# Editing a minibinder against glutamine synthetase

The target is the beta-grasp domain of glutamine synthetase from Pyrococcus horikoshii.

Target sequence: KRIKFVQLIFVDINGMPKGMEVPITRLEEAIEEGIAFDGSSVPGFQGIEDSDLVFKADPSTYVEVPWDNVARVYGYIYKDGK

Starting binder sequence: SEAREYFDQAELIRGMTIMSLPPEKKIEFNREFFQELRERFGKEVENEEEALEYSKIMKEVAEKLKKKYQ

Folding the sequences together gives this model.
């Protein structure tokens, strides 16, 4: 199967895994530069709630879901703009 | 689904373990992890029963390697 989407997985301040899904074409961006997102668009997310968050993927965690067109990658979140 | 639950559990273990390792150990961990998966389940997943089997094996391998790399 061709992978079409990648789930970006990170932990919140309570250590709970949260995620969001983007097209696979953005994986390189997530690894190299990071992907900006709004914390309020992630259900149940505990922590920073403004629109200045950035997810940076750790490519060593990449795995493909063998029965779906989705991959997963873990990473870290930062507050953009310092 | 039950397969997804095992997959999610295995992935949480694998992901958190890899992120805690120094770079050279991340490479070793991944090589061992996927090598053992291929040895224990060396075909493509084609149905829900196989998805469940694959996911259970994934969890077992993740737990084993977490202990080895701690």
């Amino acid at each position: 199967k061709r992978i079409k989407f990648v789930q970006l997985i990170f932990v919140d301040i309570n250590g709970m895994p949260k995620g969001m899904e983007v097209p696979i074409t953005r994986l390189e961006e997530a690894i190299e530069e990071g992907i900006a997102f709004d914390g309020s668009s992630v259900p149940g997310f505990q922590g920073i709630e403004d629109s200045d968050l950035v997810f940076k993927a750790d490519p060593s965690t990449y795995v493909e879901v063998p029965w779906d067109n989705v991959a997963r990658v873990y990473g870290y979140i930062y507050k953009d703009g310092k | 689904s039950e397969a997804r639950e095992y997959f999610d559990q295995a992935e949480l273990i694998r992901g958190m373990t890899i992120m805690s390792l120094p770079p050279e150990k991340k490479i070793e961990f991944n090589r061992e992890f996927f090598q053992e998966l291929r040895e224990r389940f060396g075909k493509e997943v084609e149905n829900e029963e196989e998805a469940l089997e694959y996911s259970k094996i994934m969890k077992e391998v993740a737990e084993k390697l977490k202990k080895k790399y701690q």

All structures and outcomes here are computed predictions, not measurements, and real binding may differ.

## Candidate 1

The first edit changes binder leucine 12 to phenylalanine, and computed binding goes up sharply. Both residues make a backbone hydrogen bond to target Tyr74, but the aromatic ring also rests against target Val11 and Pro17. Covering this nonpolar patch probably helps, although binder Arg14 shifts its contacts too. This candidate becomes the running best.

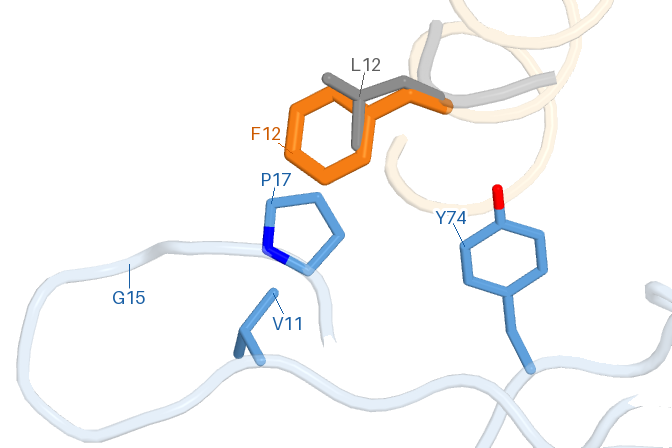
Leucine 12 to phenylalanine, with the old side chain in gray, the new one in orange, and target residues including Val11, Pro17 and Tyr74 in blue. Only one of the repeated predictions is pictured each time, with dashes for its possible hydrogen bonds; a bond that most other predictions lack is treated as absent in the text.

## Candidate 2

With arginine 4 to methionine and phenylalanine 7 to tyrosine, the modelled interaction gets stronger. Arg4, in the binder's first helix, sits close to another positive charge, target Arg72. Methionine removes that likely repulsion and lies against target Trp67. Tyr7 keeps the old ring's contacts with target Val65, Pro66, Trp67 and Arg72. Neither edit is tested alone, and both carry forward.

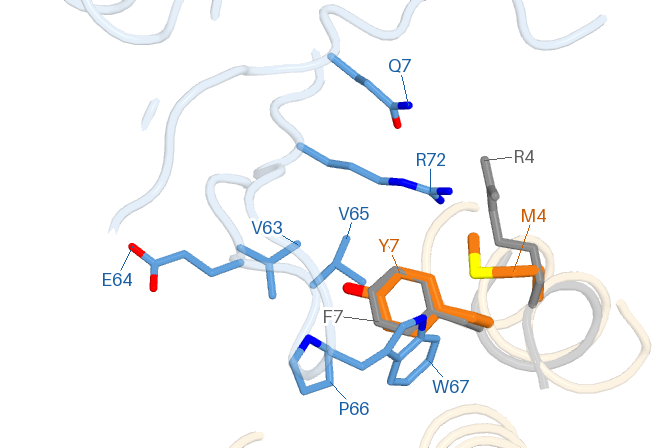
Arginine 4 to methionine and phenylalanine 7 to tyrosine, near target Val65, Pro66, Trp67 and Arg72.

## Candidate 3

Methionine 4 to asparagine, paired with isoleucine 18 to leucine, leaves computed binding about level. The polar Asn4 only grazes target Trp67, and Leu18 keeps target Thr61 but loses Ser60. Binder Tyr54 now reaches that same tryptophan, perhaps offsetting the losses. Neither edit is kept.

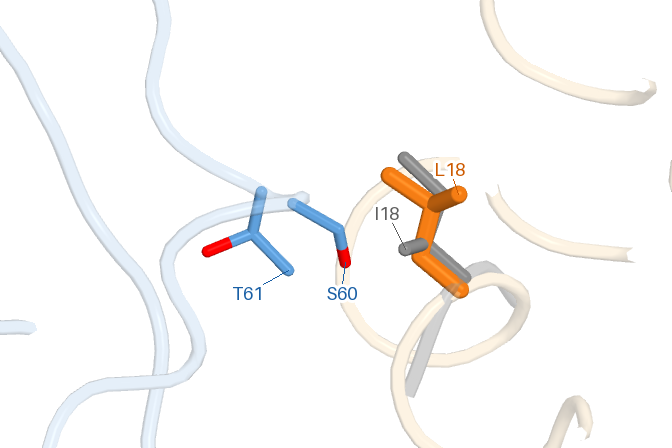
Isoleucine 18 to leucine, beside target Ser60 and Thr61.

## Candidate 4

Changing glycine 15 to alanine and lysine 26 to isoleucine makes the modelled interaction much weaker. In the running best, Gly15 hardly reaches target Thr61 and Tyr74, while Lys26, on the second helix, forms a salt bridge with target Asp58 and touches Ser60. Isoleucine cannot pair with a charge, which may matter, but the edited binder has no reliable placement to inspect. The pair is dropped.

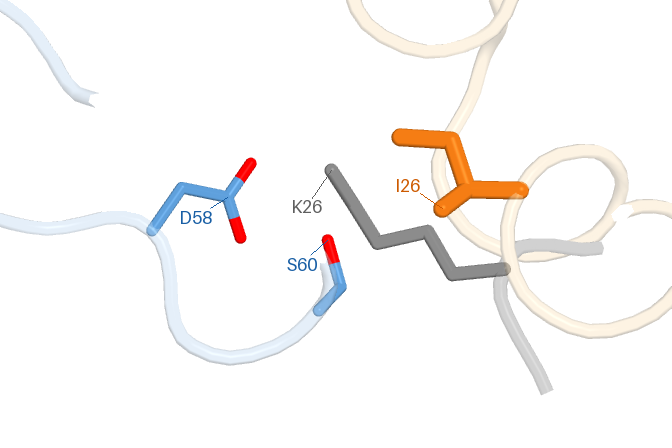
Lysine 26 to isoleucine, with target Asp58 and Ser60.

## Candidate 5

This candidate combines aspartate 8 to serine with phenylalanine 12 to leucine, and computed binding holds roughly steady. Ser8 replaces a salt bridge to target Arg72 with a hydrogen bond. Leu12 loses target Val11 but, unlike the starting leucine, nestles against Pro17 and Tyr74. Binder Ala3 and Tyr7 also gain contacts, which may help make up for the missing ring. The running best stands.

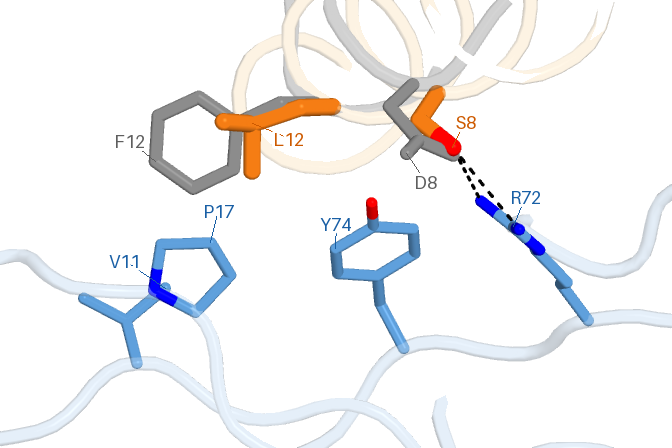
Aspartate 8 to serine and phenylalanine 12 to leucine, with target Val11, Pro17, Arg72 and Tyr74.

## Candidate 6

After arginine 14 to glutamate and lysine 26 to arginine, computed binding goes down steeply. Binder Arg14 ordinarily hydrogen-bonds to the backbone of target Thr61 and lies along Thr61 and Val63. Glutamate cannot donate such a bond, whereas arginine at 26 preserves the charge facing target Asp58. Position 14 is thus the likelier cause, though the model cannot settle where this binder sits. Both edits are discarded.

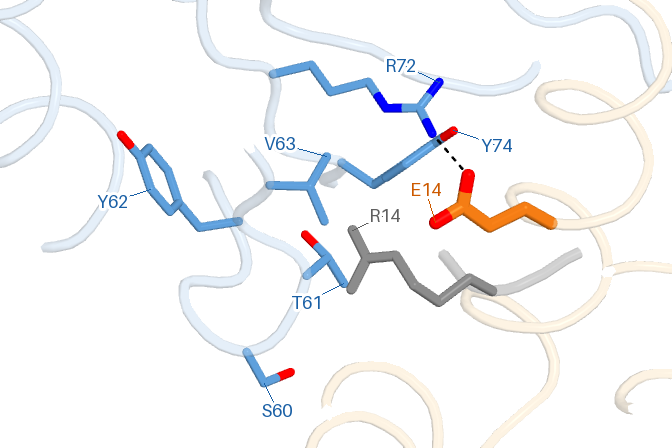
Arginine 14 to glutamate, near target Ser60, Thr61, Tyr62 and Val63.

## Candidate 7

Lysine 43 to arginine leaves the modelled interaction essentially unchanged. Neither side chain makes lasting contact with the target from this binder loop, and the charge stays the same. The edit is not retained.

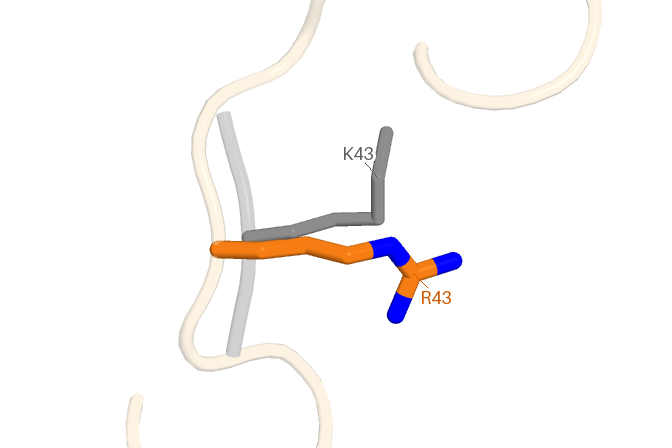
Lysine 43 to arginine, with no target residue close enough to draw.

## Candidate 8

The single edit isoleucine 18 to methionine sends computed binding far down. Met18 still touches target Ser60 and Thr61, and binder Glu11 gains a hydrogen bond to target Tyr74. However, binder Tyr7 loses target Pro66, and binder Phe12 loses both target Val11 and its backbone bond to Tyr74. The longer, unbranched side chain may alter how the first helix sits. The running best keeps isoleucine.

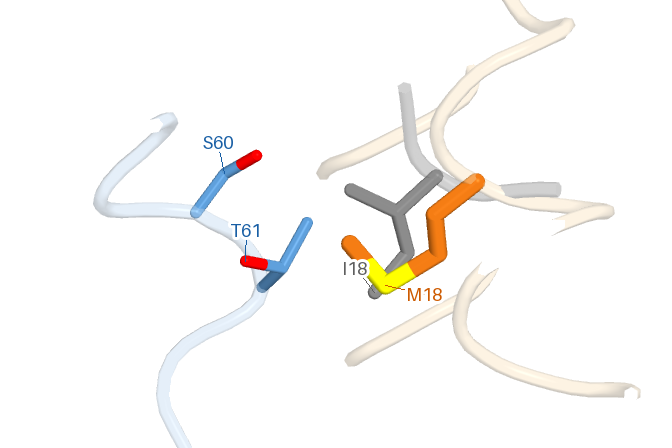
Isoleucine 18 to methionine, beside target Ser60 and Thr61.

## Candidate 9

Aspartate 8 to alanine comes with phenylalanine 12 to methionine, and the modelled interaction gets far weaker. Ala8 gives up the salt bridge to target Arg72 and, unlike serine, offers no hydrogen bond in exchange. Met12 keeps target Pro17 and the backbone bond to Tyr74 but misses Val11. Either loss could contribute, and neither edit carries forward.

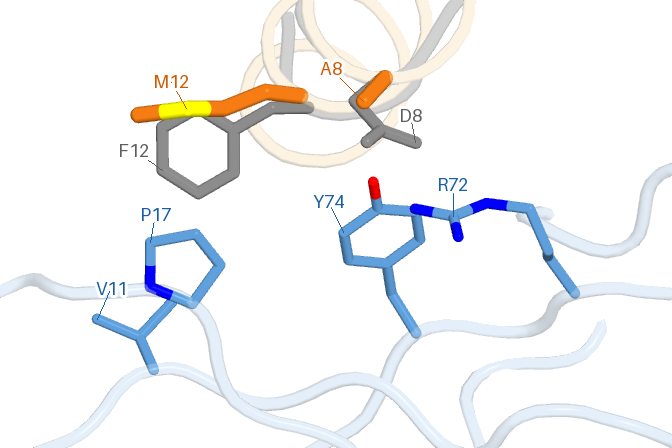
Aspartate 8 to alanine and phenylalanine 12 to methionine, with target Val11, Pro17, Arg72 and Tyr74.

## Candidate 10

With tyrosine 7 to lysine and arginine 14 to lysine, computed binding drops heavily. The binder's placement becomes uncertain, so only the old contacts offer clues. Lys7 lacks the broad ring that covers target Val65, Pro66 and Trp67, and would bring positive charge near Arg72. Lys14 keeps its charge but has less reach for bonding to the target backbone. The pair is set aside.

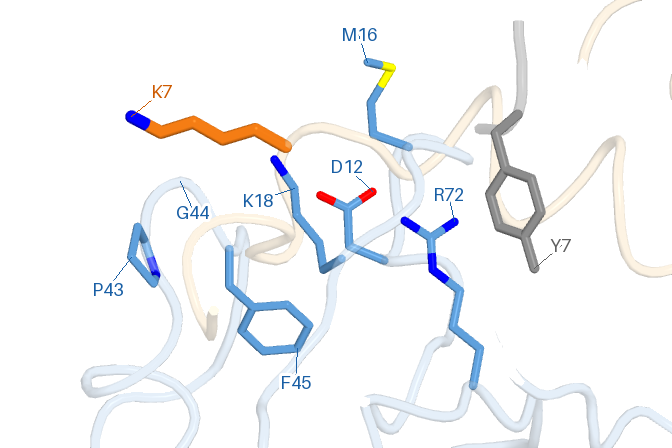
Tyrosine 7 to lysine, with the variant laid onto the earlier design's pose and target residues including Lys18, Phe45 and Arg72 drawn.

## Candidate 11

Glycine 15 to alanine, together with proline 22 to methionine, makes the modelled interaction stronger. Alanine's methyl group meets target Thr61 and Tyr74, which glycine scarcely reaches, and alanine generally stabilizes helices. Binder loop position 22 has no lasting target contact before or after. The gain comes despite binder Glu11 and Phe12 losing backbone bonds to target Tyr74. Filling a small gap is a plausible reason, though the edits are not separated. Both enter the running best, which suggests that Ile26 is the main liability in candidate 4.

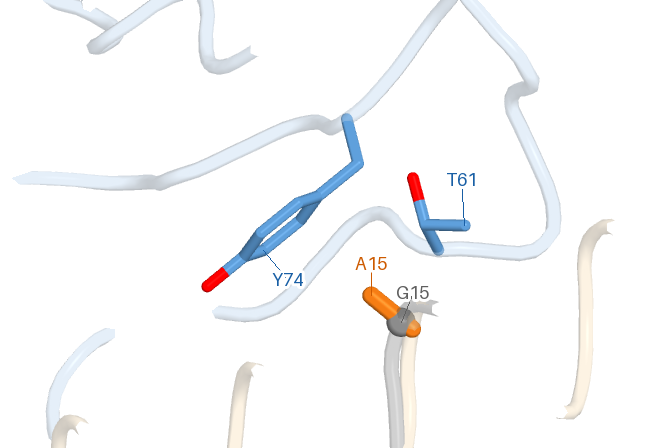
Glycine 15 to alanine, beside target Thr61 and Tyr74.

## Candidate 12

Changing aspartate 8 to tyrosine and alanine 51 to asparagine greatly lowers computed binding. Tyrosine removes the negative partner of target Arg72. On the binder's third helix, asparagine puts a larger, polar group where Ala51 touches target Trp67. Either could disrupt the fit, but no dependable arrangement emerges to show which. Both edits are dropped.

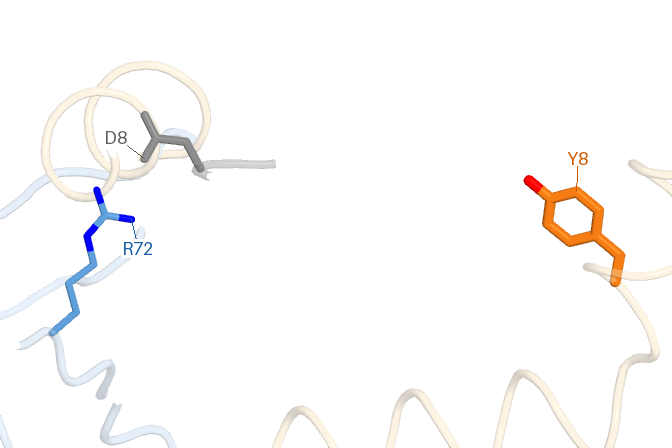
Aspartate 8 to tyrosine near target Arg72, with the variant laid onto the earlier design's pose.

## Candidate 13

Under methionine 4 to alanine and lysine 26 to arginine, the modelled interaction gets weaker. The short Ala4 no longer reaches target Trp67, while Arg26 preserves the salt bridge to target Asp58 and the contact with Ser60. Uncovering the tryptophan may explain the decline, though a cost from arginine cannot be excluded. The running best is unchanged.

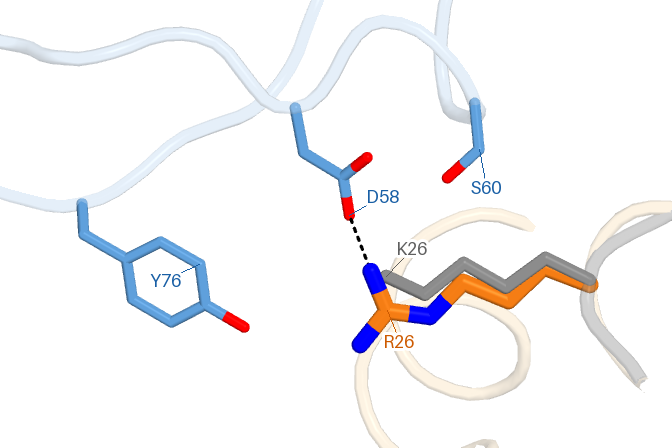
Lysine 26 to arginine, with target Asp58, Ser60 and Tyr76.

## Candidate 14

Phenylalanine 12 to methionine plus isoleucine 18 to leucine leaves computed binding about where it is. Met12 maintains the contacts with target Val11 and Pro17, as Leu18 does with target Ser60 and Thr61. Methionine's tolerance here hints that Ala8 is the larger problem in candidate 9, although the surrounding sequence differs. These edits are not adopted.

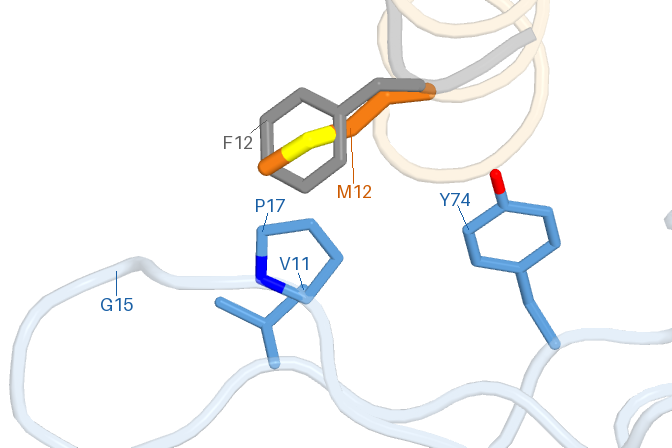
Phenylalanine 12 to methionine, near target Val11, Pro17 and Tyr74.

## Candidate 15

With glutamate 11 to threonine and isoleucine 18 to leucine, computed binding goes up. Where Glu11 only touches target Val63, Thr11 also rests on target Tyr74 and hydrogen-bonds to both Arg72 and Tyr74. Its methyl and hydroxyl groups seem suited to this partly polar surface. Leu18 keeps isoleucine's contacts. Elsewhere, binder Ala3 meets target Trp67, and binder Tyr7 bonds to the target backbone at Glu64 and Val65. The edits' separate shares are unknown, and both join the running best.

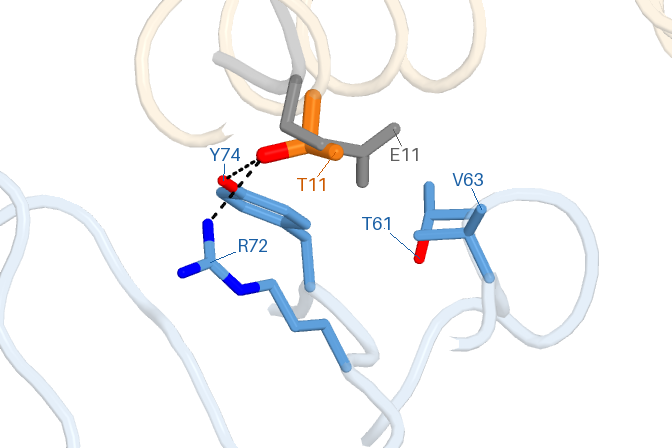
Glutamate 11 to threonine, with target Thr61, Val63, Arg72 and Tyr74.

## Candidate 16

Threonine 11 to methionine and arginine 14 to tyrosine together make the modelled interaction much weaker. Methionine lacks the hydroxyl for bonding to target Arg72 and Tyr74, and tyrosine is unlikely to reproduce arginine's bonds to the target backbone at Ser60, Thr61 and Tyr62. These are inferences, since the model cannot place this candidate reliably. Neither edit is kept.

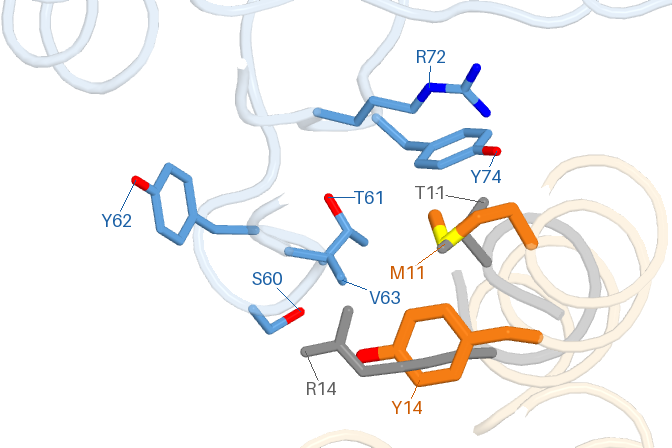
Threonine 11 to methionine and arginine 14 to tyrosine, near target Ser60 through Val63, Arg72 and Tyr74.

## The resulting design

Candidate 15 is the best overall, with computed binding far above the start. It carries Met4, Tyr7, Thr11, Phe12, Ala15, Leu18 and Met22.

Final binder sequence: SEAMEYYDQATFIRAMTLMSLMPEKKIEFNREFFQELRERFGKEVENEEEALEYSKIMKEVAEKLKKKYQ

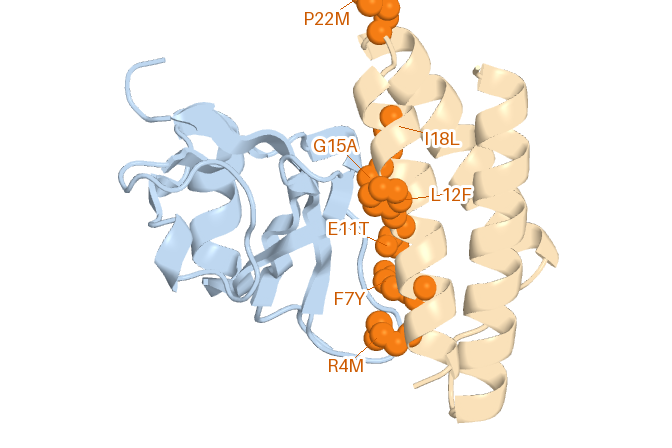
The whole final complex, with the target in pale blue, the binder in pale orange and side chains that differ from the start as orange spheres.

## What this target wants from a binder

The binder's first helix carries most of the interface. The predictions favor nonpolar cover for target Val65, Pro66 and Trp67, supplied by methionine at binder position 4 and an aromatic ring at 7, with support from binder Val45, Ala51 and Tyr54. They also favor a large hydrophobic residue at 12 against target Pro17. Phenylalanine gives a large gain there, though leucine and methionine keep pace in some combinations. Around target Thr61, they favor a small alanine at 15 and a branched isoleucine or leucine at 18. Binder Met19, never edited, spans target Tyr74 through Tyr76.

Among polar contacts, the predictions favor aspartate or possibly serine at 8 to partner target Arg72, threonine at 11 to bond with target Arg72 and Tyr74, arginine at 14 along the target backbone, and lysine at 26 facing target Asp58.

The clearest thing to avoid is methionine at 18, which lowers computed binding on its own. Paired edits also argue against a positive charge at 4 or 7, replacing binder Arg14, putting alanine or tyrosine at 8, and removing the charge at 26.